Shaping a minibinder for a VRR-NUC domain-containing protein

The site on this target mixes exposed hydrophobic side chains with glycines and alanines that leave the backbone close to the surface. A binder must displace water from both kinds of surface without crowding them or stranding polar groups. The target is a VRR-NUC domain-containing protein from Micromonosporaceae, possibly just one domain of it, and the binder is a helical protein of 91 residues.

Target: MTPRQRNSGMTEAMLQSSILELARHHRLLAFHVYDSRRSAGIGFPDLCIAGPGGVIFAELKNDVLQPTPEQMTWLGTLEAGGAEVYLWRPTQWLDDTIATALARIAKPRAEVSGDAHHG

Starting binder: MSKKKSKKEIIEEIKEELEEEEFKDMIKALKNALKASIKAFKEKDEEFLKAFLRGILKGAEDQDEETREEIEEIVEELLEEYGIELEEEEQ

Computed backbone of the complex, before any changes:
Amino acid sequence: MTPRQRNSGMTEAMLQSSILELARHHRLLAFHVYDSRRSAGIGFPDLCIAGPGGVIFAELKNDVLQPTPEQMTWLGTLEAGGAEVYLWRPTQWLDDTIATALARIAKPRAEVSGDAHHG
Amino acid sequence: MSKKKSKKEIIEEIKEELEEEEFKDMIKALKNALKASIKAFKEKDEEFLKAFLRGILKGAEDQDEETREEIEEIVEELLEEYGIELEEEEQ
Repeated sequence: MTPRQRNSGMTEAMLQSSILELARHHRLLAFHVYDSRRSAGIGFPDLCIAGPGGVIFAELKNDVLQPTPEQMTWLGTLEAGGAEVYLWRPTQWLDDTIATALARIAKPRAEVSGDAHHG
Repeated sequence: MSKKKSKKEIIEEIKEELEEEEFKDMIKALKNALKASIKAFKEKDEEFLKAFLRGILKGAEDQDEETREEIEEIVEELLEEYGIELEEEEQ
């Protein structure tokens, strides 16, 4: 029995692979955050990307998808927790929006030794 | 006549130092972000928090072994600190 083939290779999968490859080039910690498909979807973002300058949670979309209310709630809550959140599409890959964000968190934010207290 | 250390050797030493610093900084940043997320979600929707952490752990399986272990350790520490248990029954 042949499984049904979905057209996923030209949608989010290519964008995800490109972003993860660029994150690796910047030596960022980046991975896909899996959502259970057998349970009702939770709506959390597709990627977690961490660097010395911060953490980004990114929802990836193909040309057609709109964020769900649950996805919007997740993005807002994560931002309130101190993470940067984004909605990224292939357009944001092409116009350097994504590359700019990754380069920014790849830089330490002026690492100051707050513990060095000698007088 | 006194150029013993090649450009490649110097670049390799710099890369090793940067890798160690960057890795430590990234793990620390991830831990802080997950801590903040737990505080924000635990009062609102613990089910979503648990699903989020399981999604993180599953995503870590795609990483190399060292990175996966660091992420697992972060999640374990946070679960203990906040008294959260992840069920392993997925029948």

All structures here are computer models, and the effects on binding are predicted from them, not measured. Each variant is built on the working design, the best up to that point, and compared with it. Every change is in the binder.

After A33I, I56V and Q63S, the predicted affinity is much lower. In the starting design, A33 in helix 1 meets the target's V55, I56 in helix 2 covers its F31 and V33, and loop residue Q63 hydrogen bonds to its A30 backbone. Shortening the last two side chains could weaken their contacts, but the variant cannot be placed reliably, so the cause is uncertain. The starting design stays.

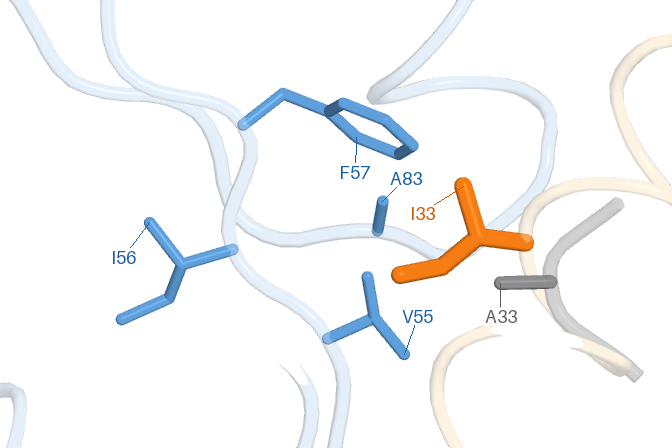
A33I, overlaid on the earlier design's pose near target V55, F57 and A83, with the old side chain gray, the new one orange and target residues blue. Dashes in these pictures mark polar contacts in a single prediction; the text goes by what most predictions agree on, which may be fewer bonds.

For predicted binding, A33Q is beneficial. Glutamine keeps alanine's contact with the target's V55 and extends to its A83. Binder F48 and F52 also gain the target's T77 and L78, respectively, while binder A36 loses its G81. A longer, flexible side chain probably fills spare room here. This becomes the working design.

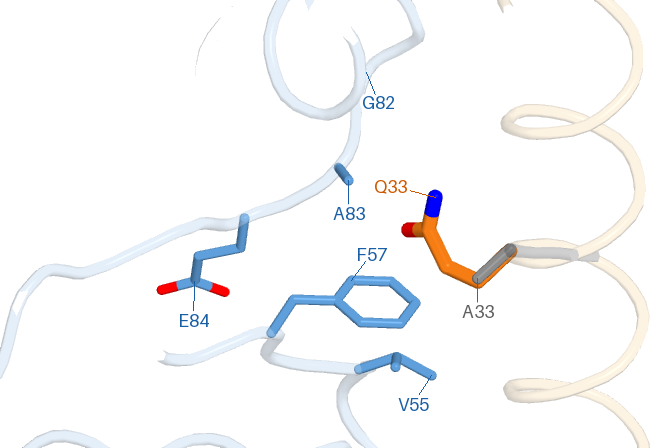
A33Q beside target V55, F57 and A83.

Modeling suggests that with F48M, F52L and G59V the binder loses much of its affinity. The two phenylalanines of helix 2 together cover the target's F44, F57, W74, T77 and L78, while G59 grazes its F31 and H32. Removing both rings may spoil the fit, as may adding bulk at the glycine. No dependable pose emerges to settle this, and the changes are dropped.

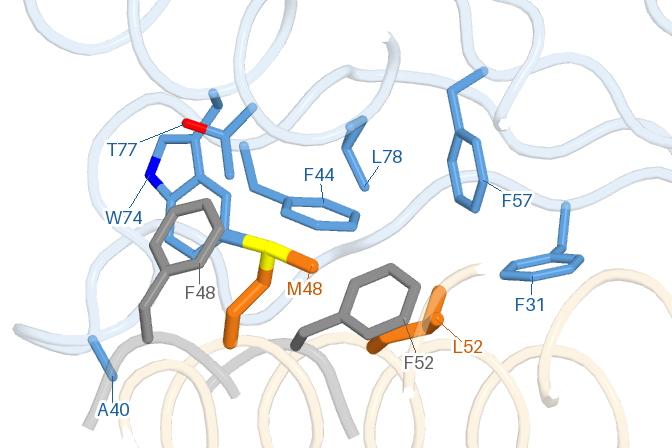
F52L and F48M among target F44, F57, W74, T77 and L78.

With E22P, L30K and F41H, the affinity prediction falls sharply. In helix 1, E22 forms a salt bridge with the target's R27, L30 rests against its A50, and F41 lies on its T77 and L78. Proline removes a charge and disturbs helices, while lysine and histidine bring polarity to nonpolar contacts. Any of these could matter, and the variant's placement is unresolved. It is discarded.

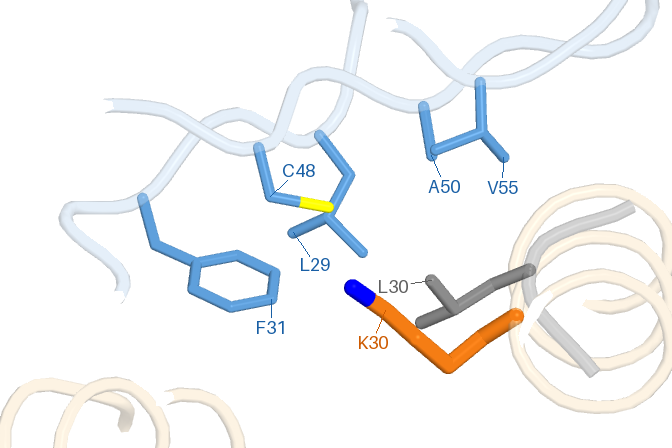
L30K, overlaid on the earlier design's pose near target F31, A50 and V55.

After I71Y, the predicted affinity is far lower. Isoleucine in helix 3 touches the target's L29 and F31, but tyrosine keeps only L29. The binder shifts, and its E22 loses the salt bridge to the target's R27. The site seems to favor a compact hydrocarbon side chain over a large ring with a polar tip, and isoleucine stays.

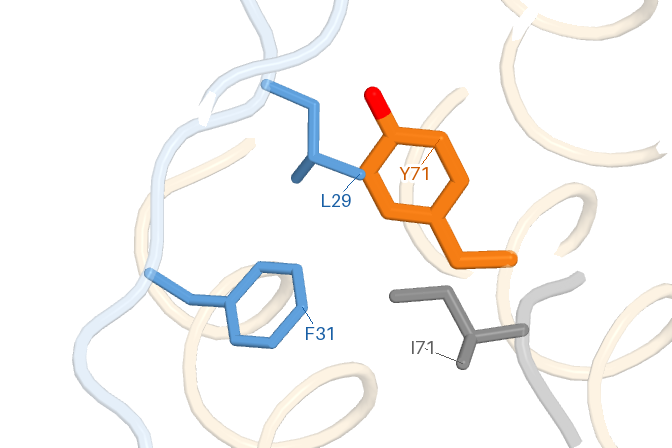
I71Y next to target L29 and F31.

As far as modeled binding goes, M26A, A36K and G55Q are strongly beneficial. In helix 1, alanine 26 keeps the target's L29 and G51 but gives up its L28 and A50, and lysine 36 reaches its G82. In helix 2, glutamine 55 spans the target's V33, G41 and F44, where glycine hardly made contact. Binder F23 and I27 now meet the target's L29, while binder Q63 and T67 leave it. Trimming one side chain and lengthening others may seat the helices better, though no single change can be credited. All three enter the working design.

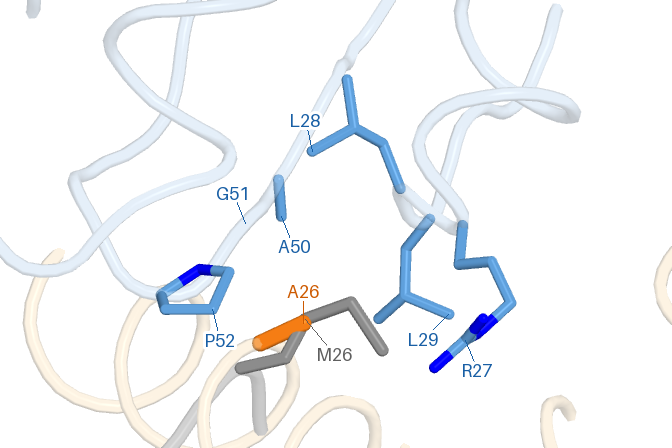
M26A near target L28, L29, A50 and G51.

The models suggest that A40K costs the binder affinity. Alanine in helix 1 sits against the target's G81. Lysine adds its A80, but binder A29 and Q33 lose the target's G54 and F57, respectively. A long side chain facing such a shallow surface may nudge the helix out of place. Alanine is retained.

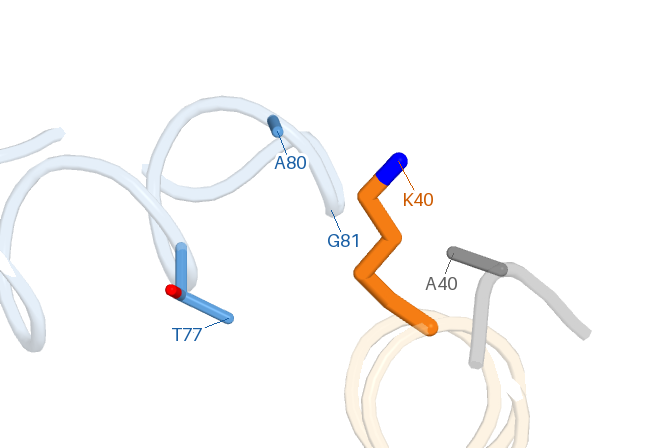
A40K against target T77, A80 and G81.

With I11K, A51E and F52M, the affinity prediction stays about level. Position 11 has no consistent contact in either form. Glutamate 51 keeps alanine's contact with the target's W74, reaches its R38, A40 and G41, and hydrogen bonds to the G41 backbone. Methionine 52 holds the target's W74 and L78 but loses its F44 and F57. Gains and losses may cancel, and the working design stands.

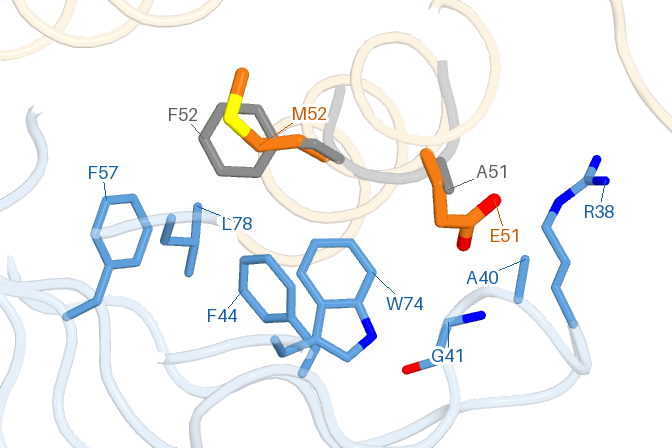
A51E and F52M with target R38, G41, F44, W74 and L78.

After E19A, I27Y and F48E, the expected affinity is much lower. In helix 1, alanine 19 loses glutamate's contact with the target's R27, while tyrosine 27 meets its L29 as isoleucine did. F48 covered the target's W74, T77 and L78, but glutamate only brushes the first two. A carboxylate is a poor substitute for a ring on this largely nonpolar patch, making it a plausible contributor. None of the changes is kept.

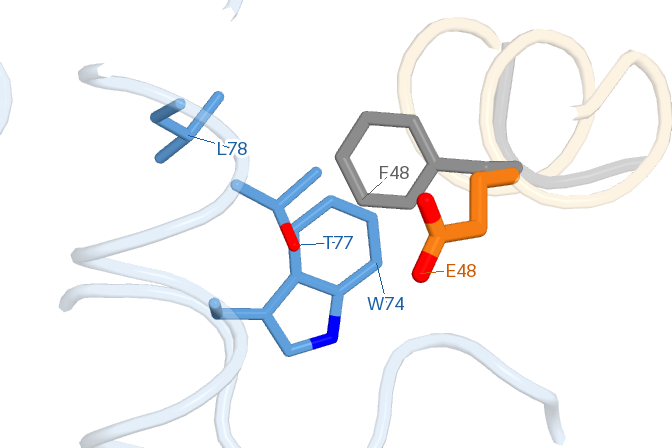
F48E facing target W74, T77 and L78.

For predicted binding, K28E is about neutral. Neither side chain at this helix 1 position makes lasting contact with the target, which probably explains why reversing the charge matters so little. Lysine remains.

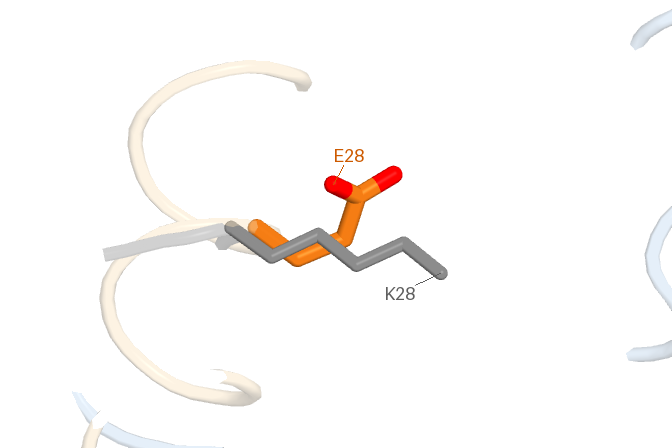
K28E, with no target residue near enough to draw.

Modeling suggests that with L18V, A40R and Q55F the binder loses affinity. Position 18 stays clear of the target. Arginine 40 adds the target's A80 to G81, as lysine did, and the same contacts of binder A29 and Q33 disappear. Phenylalanine 55 keeps the target's V33 and F44 but trades its G41 for F31 and H32. The parallel with A40K points to position 40, without clearing the other changes. The variant is set aside.

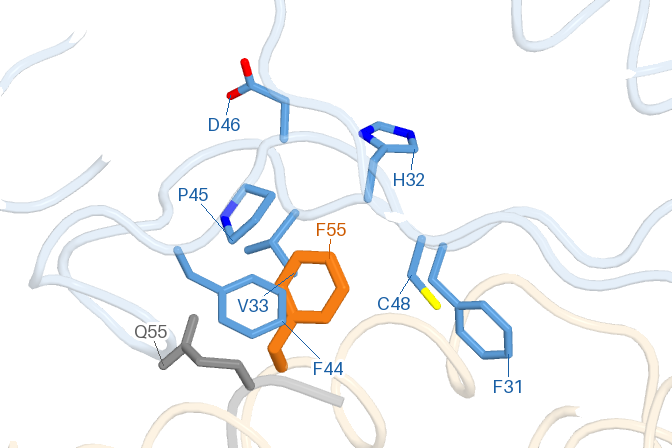
Q55F among target F31, H32, V33 and F44.

With A40L, F48L and F52V, the affinity prediction drops steeply. Leucine 40 touches the target's G81, as alanine did. Leucine 48 keeps its W74 but loses T77 and L78, and valine 52 keeps its F44 and W74 but loses F57 and L78. The shorter, branched side chains probably leave this patch underfilled, though extra bulk at 40 may also count. The working design is unchanged.

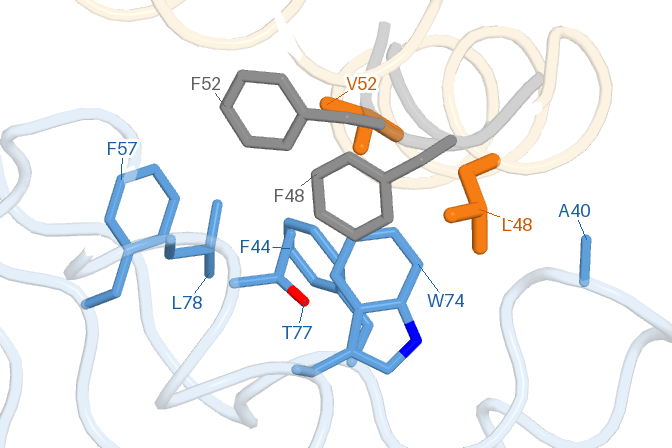
F52V and F48L around target F44, F57, W74, T77 and L78.

After D25L, S37I and F52M, the predicted affinity is higher. In helix 1, leucine replaces a charged aspartate against the target's P52, and isoleucine reaches its G81 where serine made no regular contact. Methionine 52 again holds only the target's W74 and L78, and binder L30 gains its V55. Since F52M also appeared in a neutral variant, the new nonpolar surface on helix 1 is a likely, though unproven, source of the gain. All three are carried forward.

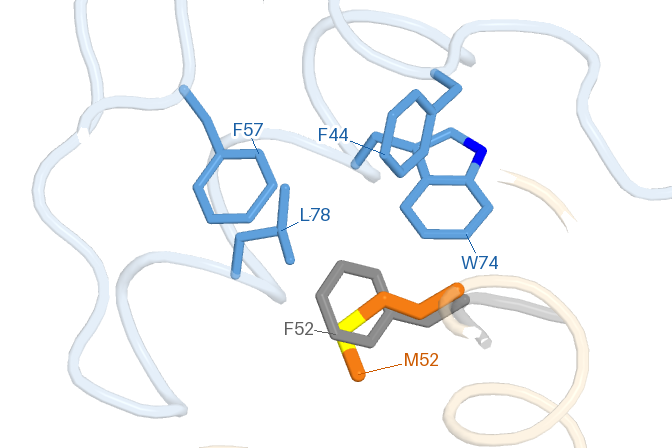
F52M beside target F44, F57, W74 and L78.

As far as modeled binding goes, F41Y is roughly neutral. Phenylalanine lies across the target's T77, A80 and G81. Tyrosine loses A80 but hydrogen bonds to the T77 backbone. That bond may only repay the cost of taking the hydroxyl out of water. Phenylalanine stays.

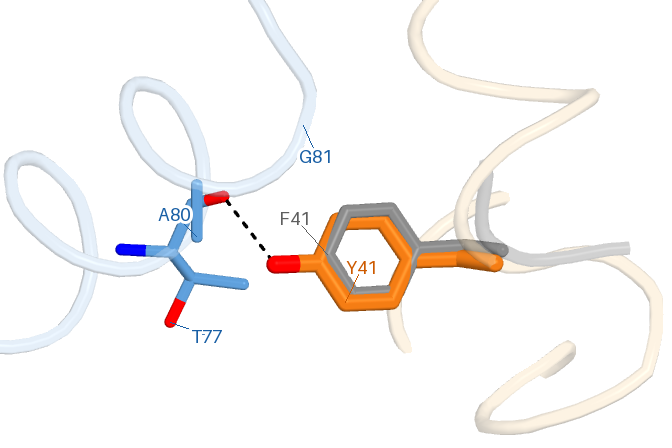
F41Y over target T77, A80 and G81.

The models suggest that F23L, I37Y and Q55W cost the binder much of its affinity. Leucine 23 loses phenylalanine's contact with the target's L29. Tyrosine 37 extends beyond the target's G81 to F57, L78 and A83, hydrogen bonding to the L78 backbone. Tryptophan 55 leaves its G41 and spreads over a region including F31, V33, F44 and C48. Meanwhile, binder E22, L30 and K36 lose contacts, so the large rings may gain ground at the expense of the overall fit. The changes are not adopted.

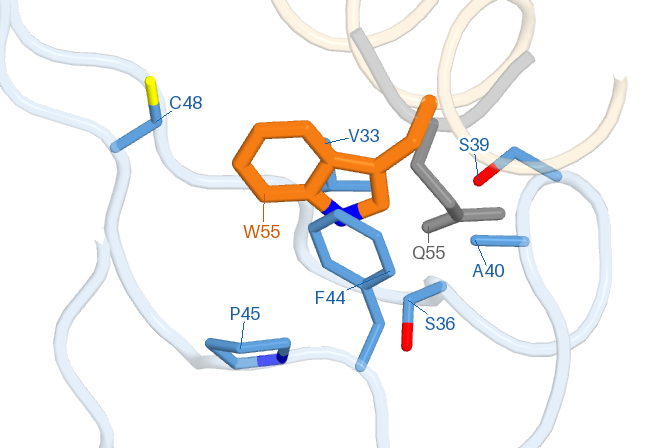
Q55W among target V33, S36, A40, F44 and C48.

With I27W, A29D and Q33I, the affinity prediction falls a long way. Tryptophan 27 adds the target's A50 and G51 to L29. Aspartate 29 forms a salt bridge with its R109, where alanine skimmed the surface around G54. Isoleucine 33 adds its F57 and G82 to V55 and A83. These contacts belong to a different pose, and they do not explain the loss. The working design stands.

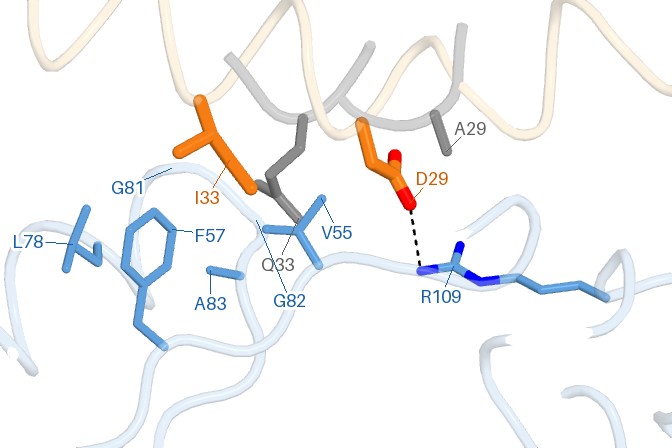
Q33I and A29D with target V55, F57, A83 and R109.

After I71K, the predicted affinity is lower. Both side chains touch the target's F31, so the contacts alone show no cause. As with tyrosine, a larger side chain with a polar end may suit this hydrophobic spot less well than isoleucine, which is kept.

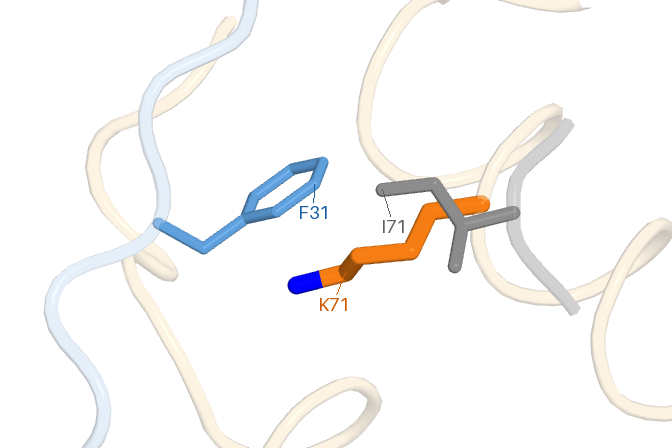
I71K against target F31.

For predicted binding, K36E makes little difference. Lysine rests on the target's G82, whereas glutamate only grazes its G81. Neither the contact nor the sign of the charge appears important, and lysine stays.

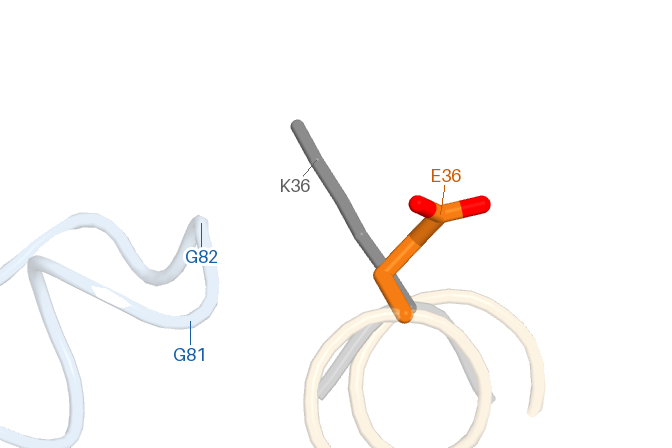
K36E near target G81 and G82.

The best design overall carries D25L, M26A, A33Q, A36K, S37I, F52M and G55Q. Its interface is modeled with confidence, and it is predicted to bind far better than the starting design.

Final binder: MSKKKSKKEIIEEIKEELEEEEFKLAIKALKNQLKKIIKAFKEKDEEFLKAMLRQILKGAEDQDEETREEIEEIVEELLEEYGIELEEEEQ

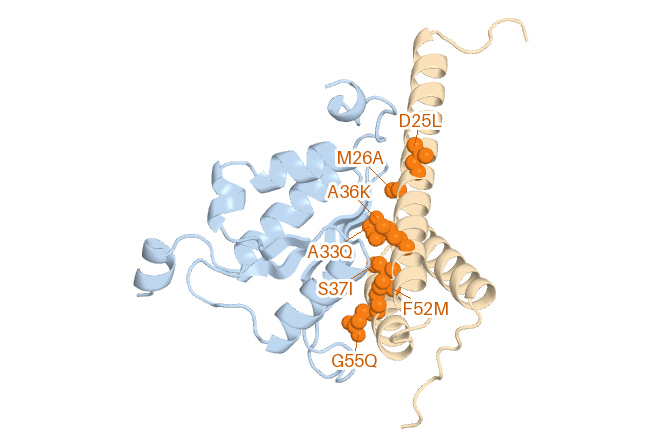
The final complex, with the target pale blue, the binder pale orange and side chains that differ from the start as orange spheres.

The predictions favor a binder that covers the target's hydrophobic patches with closely sized side chains. On the target's W74, T77 and L78, they favor phenylalanine at binder position 48, with methionine or phenylalanine at 52. Around its L29, F31 and P52, the preferred set is binder F23, L25, A26, I27, L30 and I71, with E22 pairing with the target's R27. Near the target's G81, they favor alanine at 40, phenylalanine or tyrosine at 41, and isoleucine at 37. Flexible glutamines suit position 33, against the target's V55 and A83, and position 55, against its G41 and F44. Charge matters little at 28 and 36.

The predictions disfavor lysine at 40 and tyrosine or lysine at 71, each tested alone. On the weaker evidence of combined changes, they also disfavor replacing F48, branched side chains at 52, isoleucine at 33, and large rings at 27, 37 or 55. Added contacts appear useful only when the rest of the interface stays well seated.